Reading a minibinder interface with ribosomal protein uS8

The target was bacterial small ribosomal subunit protein uS8: MVTDPIADYLTRVRNAVMANHRIVEIPSSNMKKEITKILFDKGYILNYKFEDETIPGIIKIALKYHPISKVPAISKLERVSKPGLRRYVGADELPRVLNGLGIAILSTNRGLMTDKEARTLQIGGEVLCYIS

The starting design was a 94-residue helical minibinder: SDEEFYERVIIEHIAEFVLEEVKERPEKFKSPDDFVNYLAKLLSSMDEFDDFSEEELKDVIRELLEDIKLEDVLKYEGLKRFLRRFMRVLKRRR

Modelled complex:
């Protein structure tokens, strides 16, 4: 049983990046799929695909490394809001990660989005994680 | 398959990386030989191509360029098509 599926997701990605793997596989959920789409849209991963033939389905992520220096595009993933200690912020309290060079992913009443998007919409939400 | 998925993704990644360099340093891409030398050096540094020497990669790139205008491979869709053909040739030589 996984008590914090988002923390498990972040740990699997972190471990795969630290091991210089090309692909990481993660049991899918709608929340994990949305996080994956944000990572792709913000340039942290090369690409992804969802394989929903099994239950649960599988998220496959192609990890991104600089072709020459081999430096991973993802340097840090931090779980923020946890079961038992949730982190909610209002629109005036939205976090900044590395002065805007990183992102915070929030769960809002309008879906998952970055701190920048939430700021533009002037809405708050639950801070799921920081990515940089 | 995982291999096909990764192959498509890495072609796109290489294409984006090369075209960024074309934008930033166009003087490195004035001739077919310039392109051959640059691309072979880049690919030879990548784990995906470590089973070929730089000279083997140059030979394949030169052969494929005989039928193609340089200006066409310095565009995203053209470069992706070139790299797909390149990957197919390399598979046959493995």
């Amino acid at each position: 049983m996984v008590t914090d599926p988002i923390a498990d997701y972040l740990t699997r990605v972190r471990n795969a990046v630290m091991a210089n793997h090309r692909i990481v596989e993660i049991p899918s959920s709608n929340m994990k799929k949305e996080i994956t789409k944000i990572l792709f849209d913000k340039g942290y991963i090369l690409n992804y695909k969802f394989e929903d033939e099994t239950i649960p389905g599988i998220i496959k992520i192609a990890l991104k490394y600089h072709p020459i220096s081999k430096v991973p595009a993802i340097s840090k993933l931090e779980r923020v809001s946890k079961p038992g200690l949730r982190r909610y912020v209002g629109a005036d309290e939205l976090p900044r990660v590395l002065n805007g060079l990183g992102i915070a992913i929030l769960s809002t009443n309008r879906g998952l989005m970055t701190d920048k998007e939430a700021r533009t919409l002037q809405i708050g939400g639950e801070v799921l994680c920081y990515i940089s | 398959s995982d291999e096909e998925f990764y192959e498509r993704v890495i072609i796109e990644h290489i294409a984006e990386f090369v075209l960024e360099e074309v934008k930033e340093r166009p003087e490195k891409f004035k001739s077919p030989d310039d392109f051959v030398n640059y691309l072979a050096k880049l690919l030879s540094s990548m784990d995906e191509f470590d089973d070929f020497s730089e000279e083997e990669l140059k030979d394949v790139i030169r052969e494929l360029l005989e039928d193609i205008k340089l200006e066409d491979v310095l565009k995203y869709e053209g470069l992706k098509r070139f790299l797909r053909r390149f990957m197919r040739v390399l598979k046959r030589r493995r």

The site combined a patch of target strands, including Ile23, Leu46 to Lys49, Lys60 and Ala62, with loops carrying Arg22 and Leu63 to Lys70. The binder met it mainly through its first helix, using Asp2, Phe5, Tyr6, Val9, His13 and Phe17. Every structure and outcome here was computed, and none was measured. Swaps always name binder residues, and the partners they touch belong to the target.

Round 1 tried His13→Asn. The histidine lay against target Leu46 and Pro67 and hydrogen-bonded to the backbone of Tyr65. With this swap, predicted affinity fell sharply from that of the starting design. No reliable binding arrangement emerged, so contacts could not explain the loss.

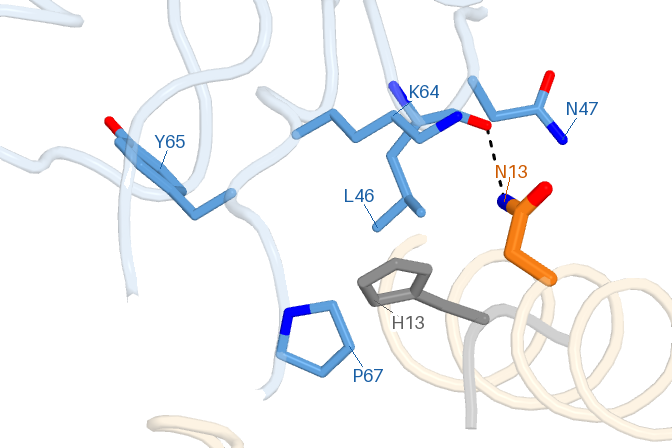
His13→Asn near target Leu46, Tyr65 and Pro67, with the old side chain gray, the new one orange and target residues blue. Each close-up shows one of several predicted models, with close polar atoms joined by dashes; the text goes by what most predictions agree on, which may be fewer bonds.

Round 2 tried Phe5→Trp + Val9→Leu + Ser44→Lys. Phe5 touched target Ile23, Tyr48, Lys49 and Ala62, Val9 touched Leu46, Asn47 and Ala62, and Ser44 had no steady partner. The result was a predicted gain in binding, and this became the best design so far. Trp5 kept the old contacts and added Asn47 and Lys60, Leu9 held Leu46 and Asn47, and Lys44 stayed free. The larger ring plausibly covered more of the strands, although no swap was tested alone.

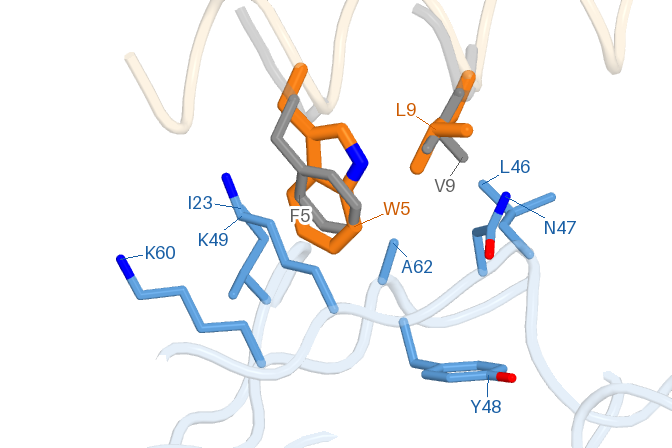
Phe5→Trp and Val9→Leu among target Ile23, Leu46, Asn47 and Lys60.

Round 3 tried Trp5→Thr + Tyr6→Trp + Phe17→Ser. Trp5 covered the strands, Tyr6 touched target Arg22, Ile23 and Ala62, and Phe17 rested on His66, Pro67 and Ile68. Predicted binding was badly impaired. The binder could not be placed reliably, perhaps because two large rings had given way to small polar groups.

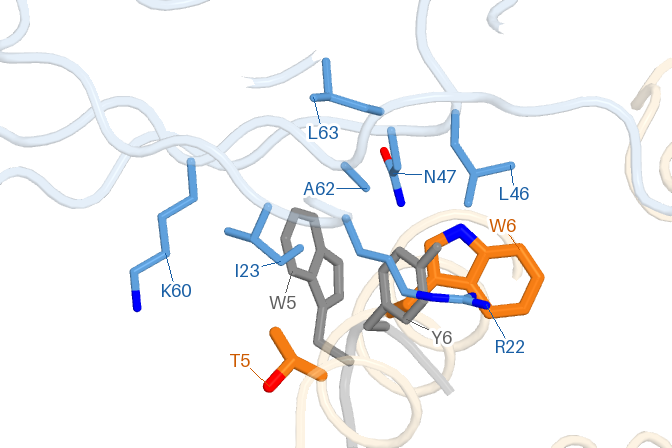
Trp5→Thr and Tyr6→Trp near target Arg22, Ile23 and Ala62.

Round 4 tried Trp5→Phe + Leu9→Pro + Ser53→Asp. Trp5 and Leu9 shared target Asn47, Leu9 also met Leu46, and Ser53 had no steady partner. Modelled affinity dropped steeply. Phe5 and Pro9 kept the old contacts, but binder Asp2 lost Ile23 and its salt bridge to Lys49. Proline lacks the backbone NH that a helix needs, so it may have strained this one.

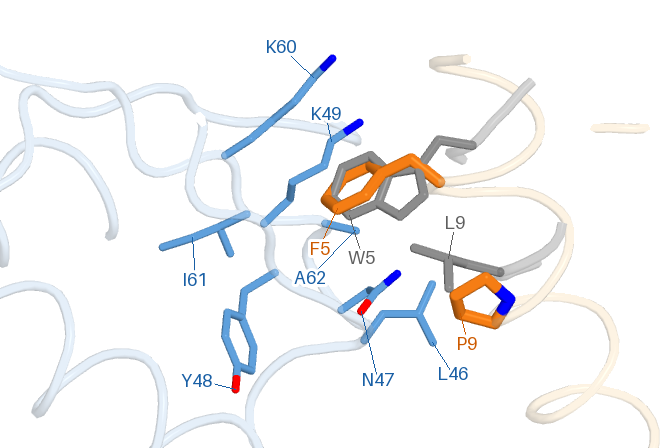
Trp5→Phe and Leu9→Pro beside target Leu46 to Lys49.

Round 5 tried Ile10→Glu, replacing a residue that only grazed target Leu46. The computed result was a gain over the best design so far, and the swap was kept. Glu10 formed a salt bridge with Arg22, while binder Tyr6 gained contact with Leu46 and a hydrogen bond to the Leu63 backbone. An underused greasy side chain had become a partner for a positive charge, which probably explains the benefit.

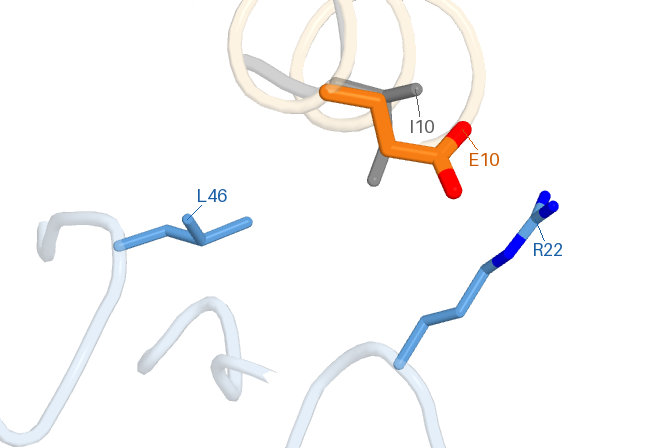
Ile10→Glu with target Arg22 and Leu46.

Round 6 tried Asp2→Val + Trp5→Tyr + Tyr6→Glu. Asp2 formed salt bridges with target Lys49 and Lys60, Trp5 spanned the strands, and Tyr6 bonded to Leu63. Binding was predicted to be much weaker. No dependable complex was found; losing the charge pairs and putting an acid against a nonpolar patch could both have hurt.

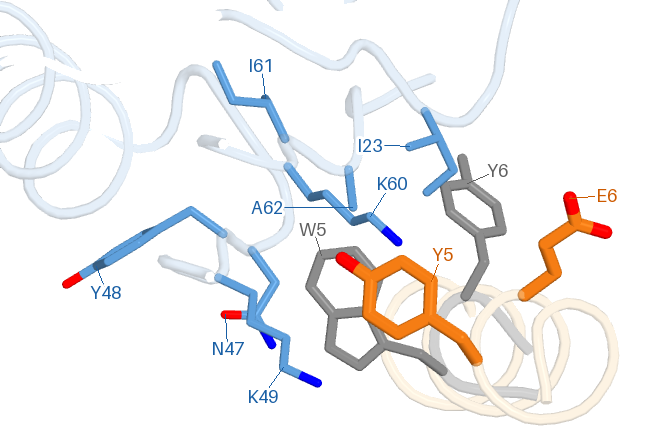
Trp5→Tyr and Tyr6→Glu near target Ile23, Lys49, Lys60 and Ala62.

Round 7 tried Tyr6→Phe + Glu10→Thr + Met46→Gln. Tyr6 bonded to the target's Leu63 backbone, Glu10 paired with Arg22, and binder Met46 brushed Pro67. Predicted affinity fell a long way. Phe6, lacking a hydroxyl, lost that bond and its Leu46 contact, and Thr10 had no steady partner. A new hydrogen bond from Gln46 to the Pro67 backbone apparently could not compensate.

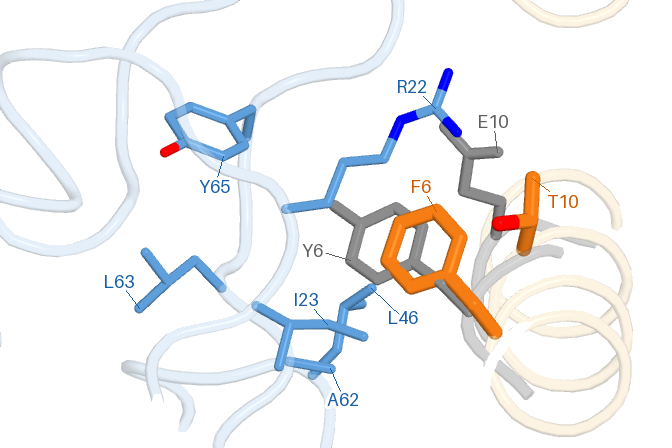
Tyr6→Phe and Glu10→Thr near target Arg22, Leu46 and Leu63.

Round 8 tried Tyr6→Trp + Glu10→Gln + Leu42→Ile. Tyr6 and Glu10 both engaged target Arg22, and Leu42 touched Ile68. The modelled result was a loss relative to the best design so far. Trp6 held only Arg22 and Ile23, neutral Gln10 merely skimmed Leu46, and Ile42 kept Ile68. The missing hydrogen bond and salt bridge were again likely causes.

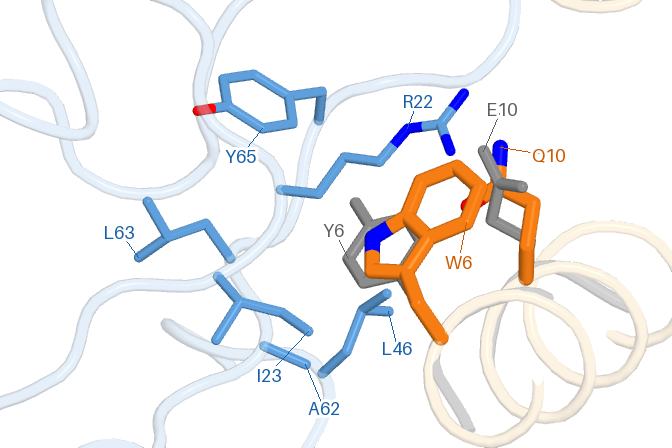
Tyr6→Trp and Glu10→Gln near target Arg22, Ile23 and Leu63.

Round 9 tried Tyr6→Gly + Glu10→Ile + Phe17→Met. Tyr6 and Glu10 held the region around target Arg22, and Phe17 covered His66 to Ile68. Predicted binding was severely impaired, with no trustworthy placement. Removing two rings and a charge pair together probably left too little to hold the helix.

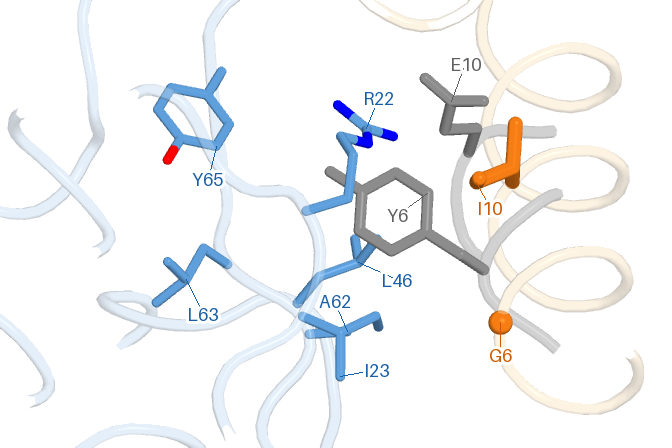
Tyr6→Gly and Glu10→Ile near target Arg22, Ile23 and Leu46.

Round 10 tried His13→Asn + Ile14→Ala + Leu79→Arg. His13 now touched target Leu46, Lys64 and Pro67, while the other two had no steady partners. Predicted affinity rose, and all three swaps were carried forward. Asn13 touched Leu46 and hydrogen-bonded to the Tyr65 backbone, Ala14 grazed Pro67, and Arg79 stayed free. Binder Met46 took over the Ile68 contact from Leu42. The same asparagine had fared badly in round 1, so its effect seemed to depend on the surrounding swaps, new or inherited.

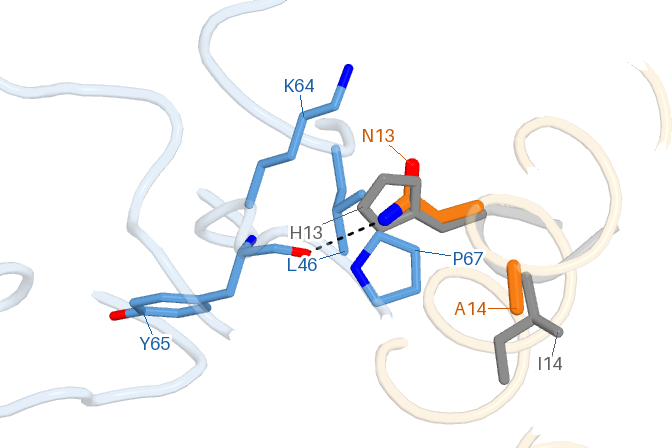
His13→Asn and Ile14→Ala near target Leu46, Tyr65 and Pro67.

Round 11 tried Asp2→Glu + Tyr6→Trp + Leu9→Val. Asp2 paired with target Lys49 and Lys60, Tyr6 bonded to Leu63, and Leu9 met Leu46 and Asn47. The prediction was a large loss of binding. Each swap kept the general chemistry, yet no convincing complex formed, hinting that exact shape mattered.

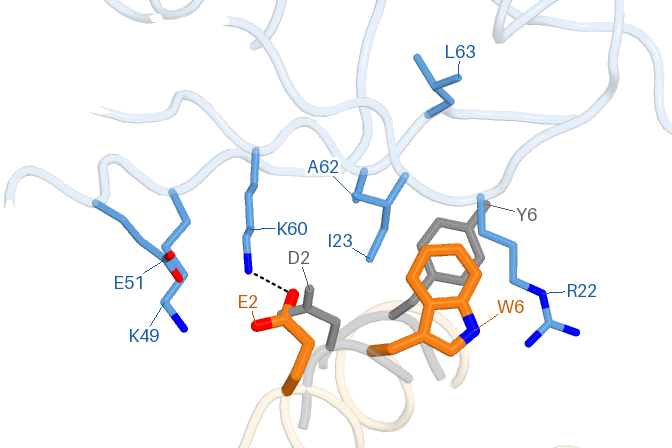
Asp2→Glu and Tyr6→Trp near target Lys49, Lys60 and Leu63.

Round 12 tried Glu7→Arg + Ile11→Arg + Leu19→Ala. Glu7 lightly touched target Arg22, and the others had no steady partners. Modelled binding was greatly impaired. Arg7 sat close to Arg22, suggesting repulsion. Arg11 and Ala19 made no steady target contact, though an effect on the binder's own fold was possible.

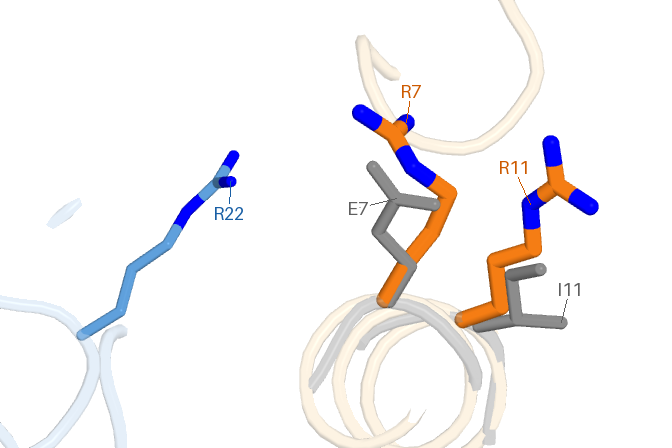
Glu7→Arg and Ile11→Arg with target Arg22.

Round 13 tried Glu12→Lys, at a position with no steady target contact. Predicted affinity stayed about where it was, and the swap was not kept. Lys12 also found no partner, which probably explains why reversing the charge mattered so little.

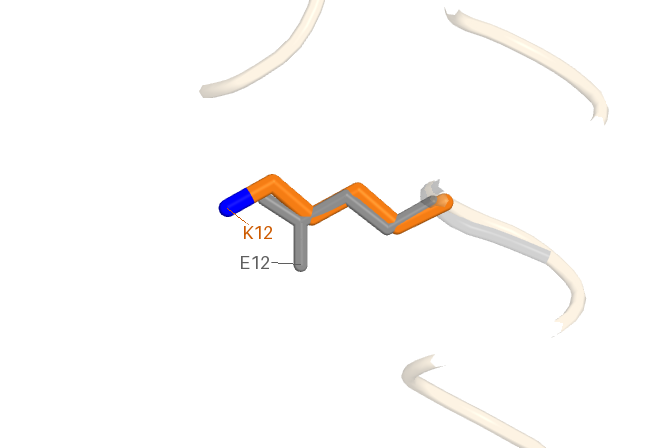
Glu12→Lys, with no target residue close enough to draw.

Round 14 tried Glu3→Trp + Trp5→Phe + Asn13→Leu. Glu3 brushed target Arg22, Trp5 covered the strands, and Asn13 bonded to Tyr65. The computed result was a heavy loss of binding. Trp3 found no steady partner, and Leu13 touched Pro67 but gave up Leu46 and the hydrogen bond. Phe5 kept its strand contacts, yet binder Asp2 lost Ile23 and the Lys49 salt bridge, as in round 4. Either set of lost contacts could have contributed.

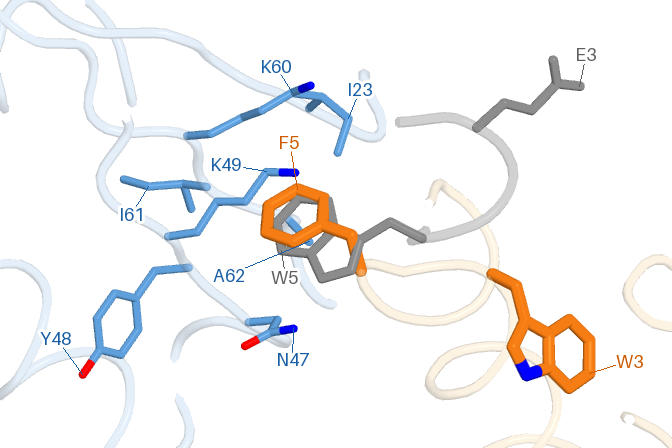
Trp5→Phe and Glu3→Trp near target Ile23, Lys49 and Lys60.

Round 15 tried Leu9→Asp + Ala14→Ile + Phe17→Met. Leu9 lay against target Leu46 and Asn47, while Ala14 and Phe17 faced Pro67. Predicted binding was far weaker, and the binder's position was uncertain. Pressing a charge against Leu46 may have been costly, as may losing the ring.

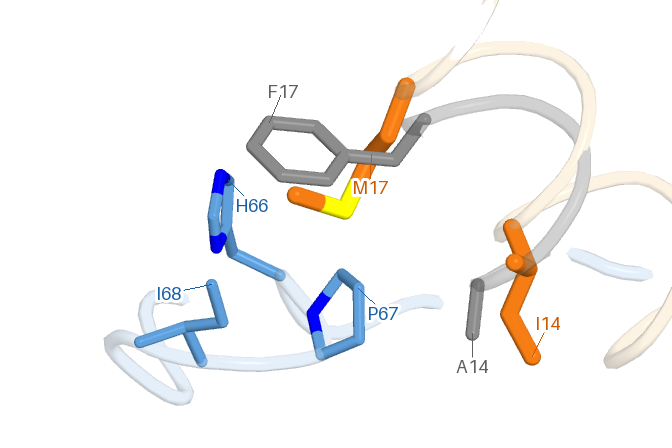
Phe17→Met and Ala14→Ile beside target His66, Pro67 and Ile68.

Round 16 tried Tyr6→Gly + Glu7→Asp + Glu10→Lys. All three old residues reached target Arg22, Glu7 only faintly. Modelled affinity plunged. Asp7 gained a salt bridge to Arg22, but Lys10 brought a positive charge beside it, and Gly6 retained only a trace of contact with Ile23. Repulsion and the missing ring probably outweighed the new pair.

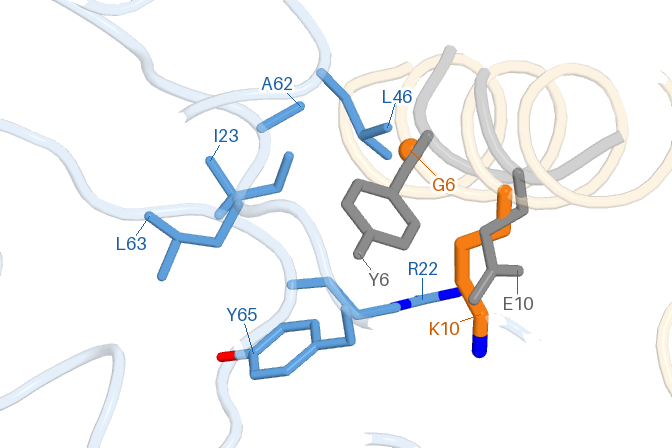
Tyr6→Gly and Glu10→Lys near target Arg22 and Ile23.

Round 17 tried Glu3→Arg + Leu9→Asn + Ala14→Lys. Glu3 grazed target Arg22, Leu9 met Leu46 and Asn47, and Ala14 skimmed Pro67. The prediction was a large loss against the best design so far. Arg3 had no steady partner, Asn9 added a hydrogen bond to Asn47, and Lys14 approached the like charge of Lys70. Binder Tyr6 lost Leu46 and its Leu63 bond. These changes seemingly outweighed new salt bridges from binder Asp47 and Glu48 to Arg22.

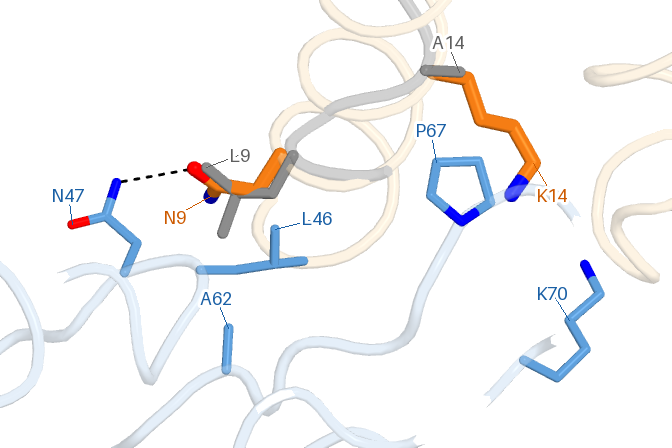
Leu9→Asn and Ala14→Lys near target Leu46, Asn47 and Lys70.

The best design overall came from round 10 and carried Phe5→Trp + Val9→Leu + Ile10→Glu + His13→Asn + Ile14→Ala + Ser44→Lys + Leu79→Arg. It was predicted to bind far better than the start, with a confidently modelled interface.

Its sequence was: SDEEWYERLEIENAAEFVLEEVKERPEKFKSPDDFVNYLAKLLKSMDEFDDFSEEELKDVIRELLEDIKLEDVLKYEGRKRFLRRFMRVLKRRR

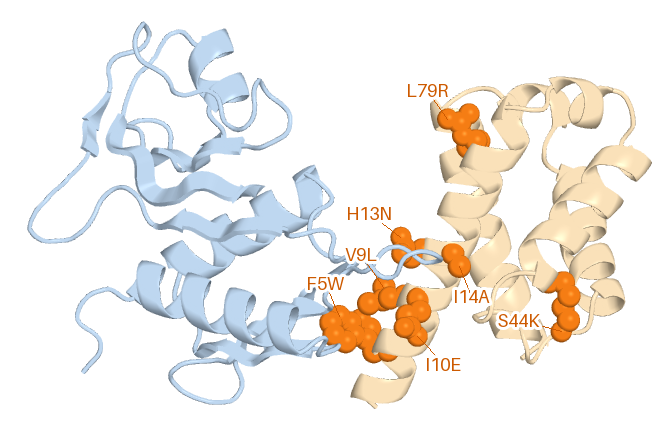
The final complex, with the target pale blue, the binder pale orange and side chains that differ from the start as orange spheres.

The predictions favored a binder whose first helix carried the interface. Over the target's strands, they favored tryptophan at binder position 5, leucine at 9 against Leu46, and tyrosine at 6, whose ring met Ile23 and Ala62 while it bonded to the Leu63 backbone. Along the target loop, the best design placed asparagine at 13 to bond to Tyr65, a choice that depended on context, with a small alanine at 14 and phenylalanine at 17 over His66 to Ile68. Acids suited the target's positive charges: Asp2 faced Lys49 and Lys60, binder Glu48 faced Lys70, and Glu10 faced Arg22. Only Glu10 showed its benefit in a single swap, so the other preferences remained inferences. The predictions argued against positive charges near target Arg22 or Lys70, proline or polar residues at binder position 9, and giving up the rings at 5, 6 and 17.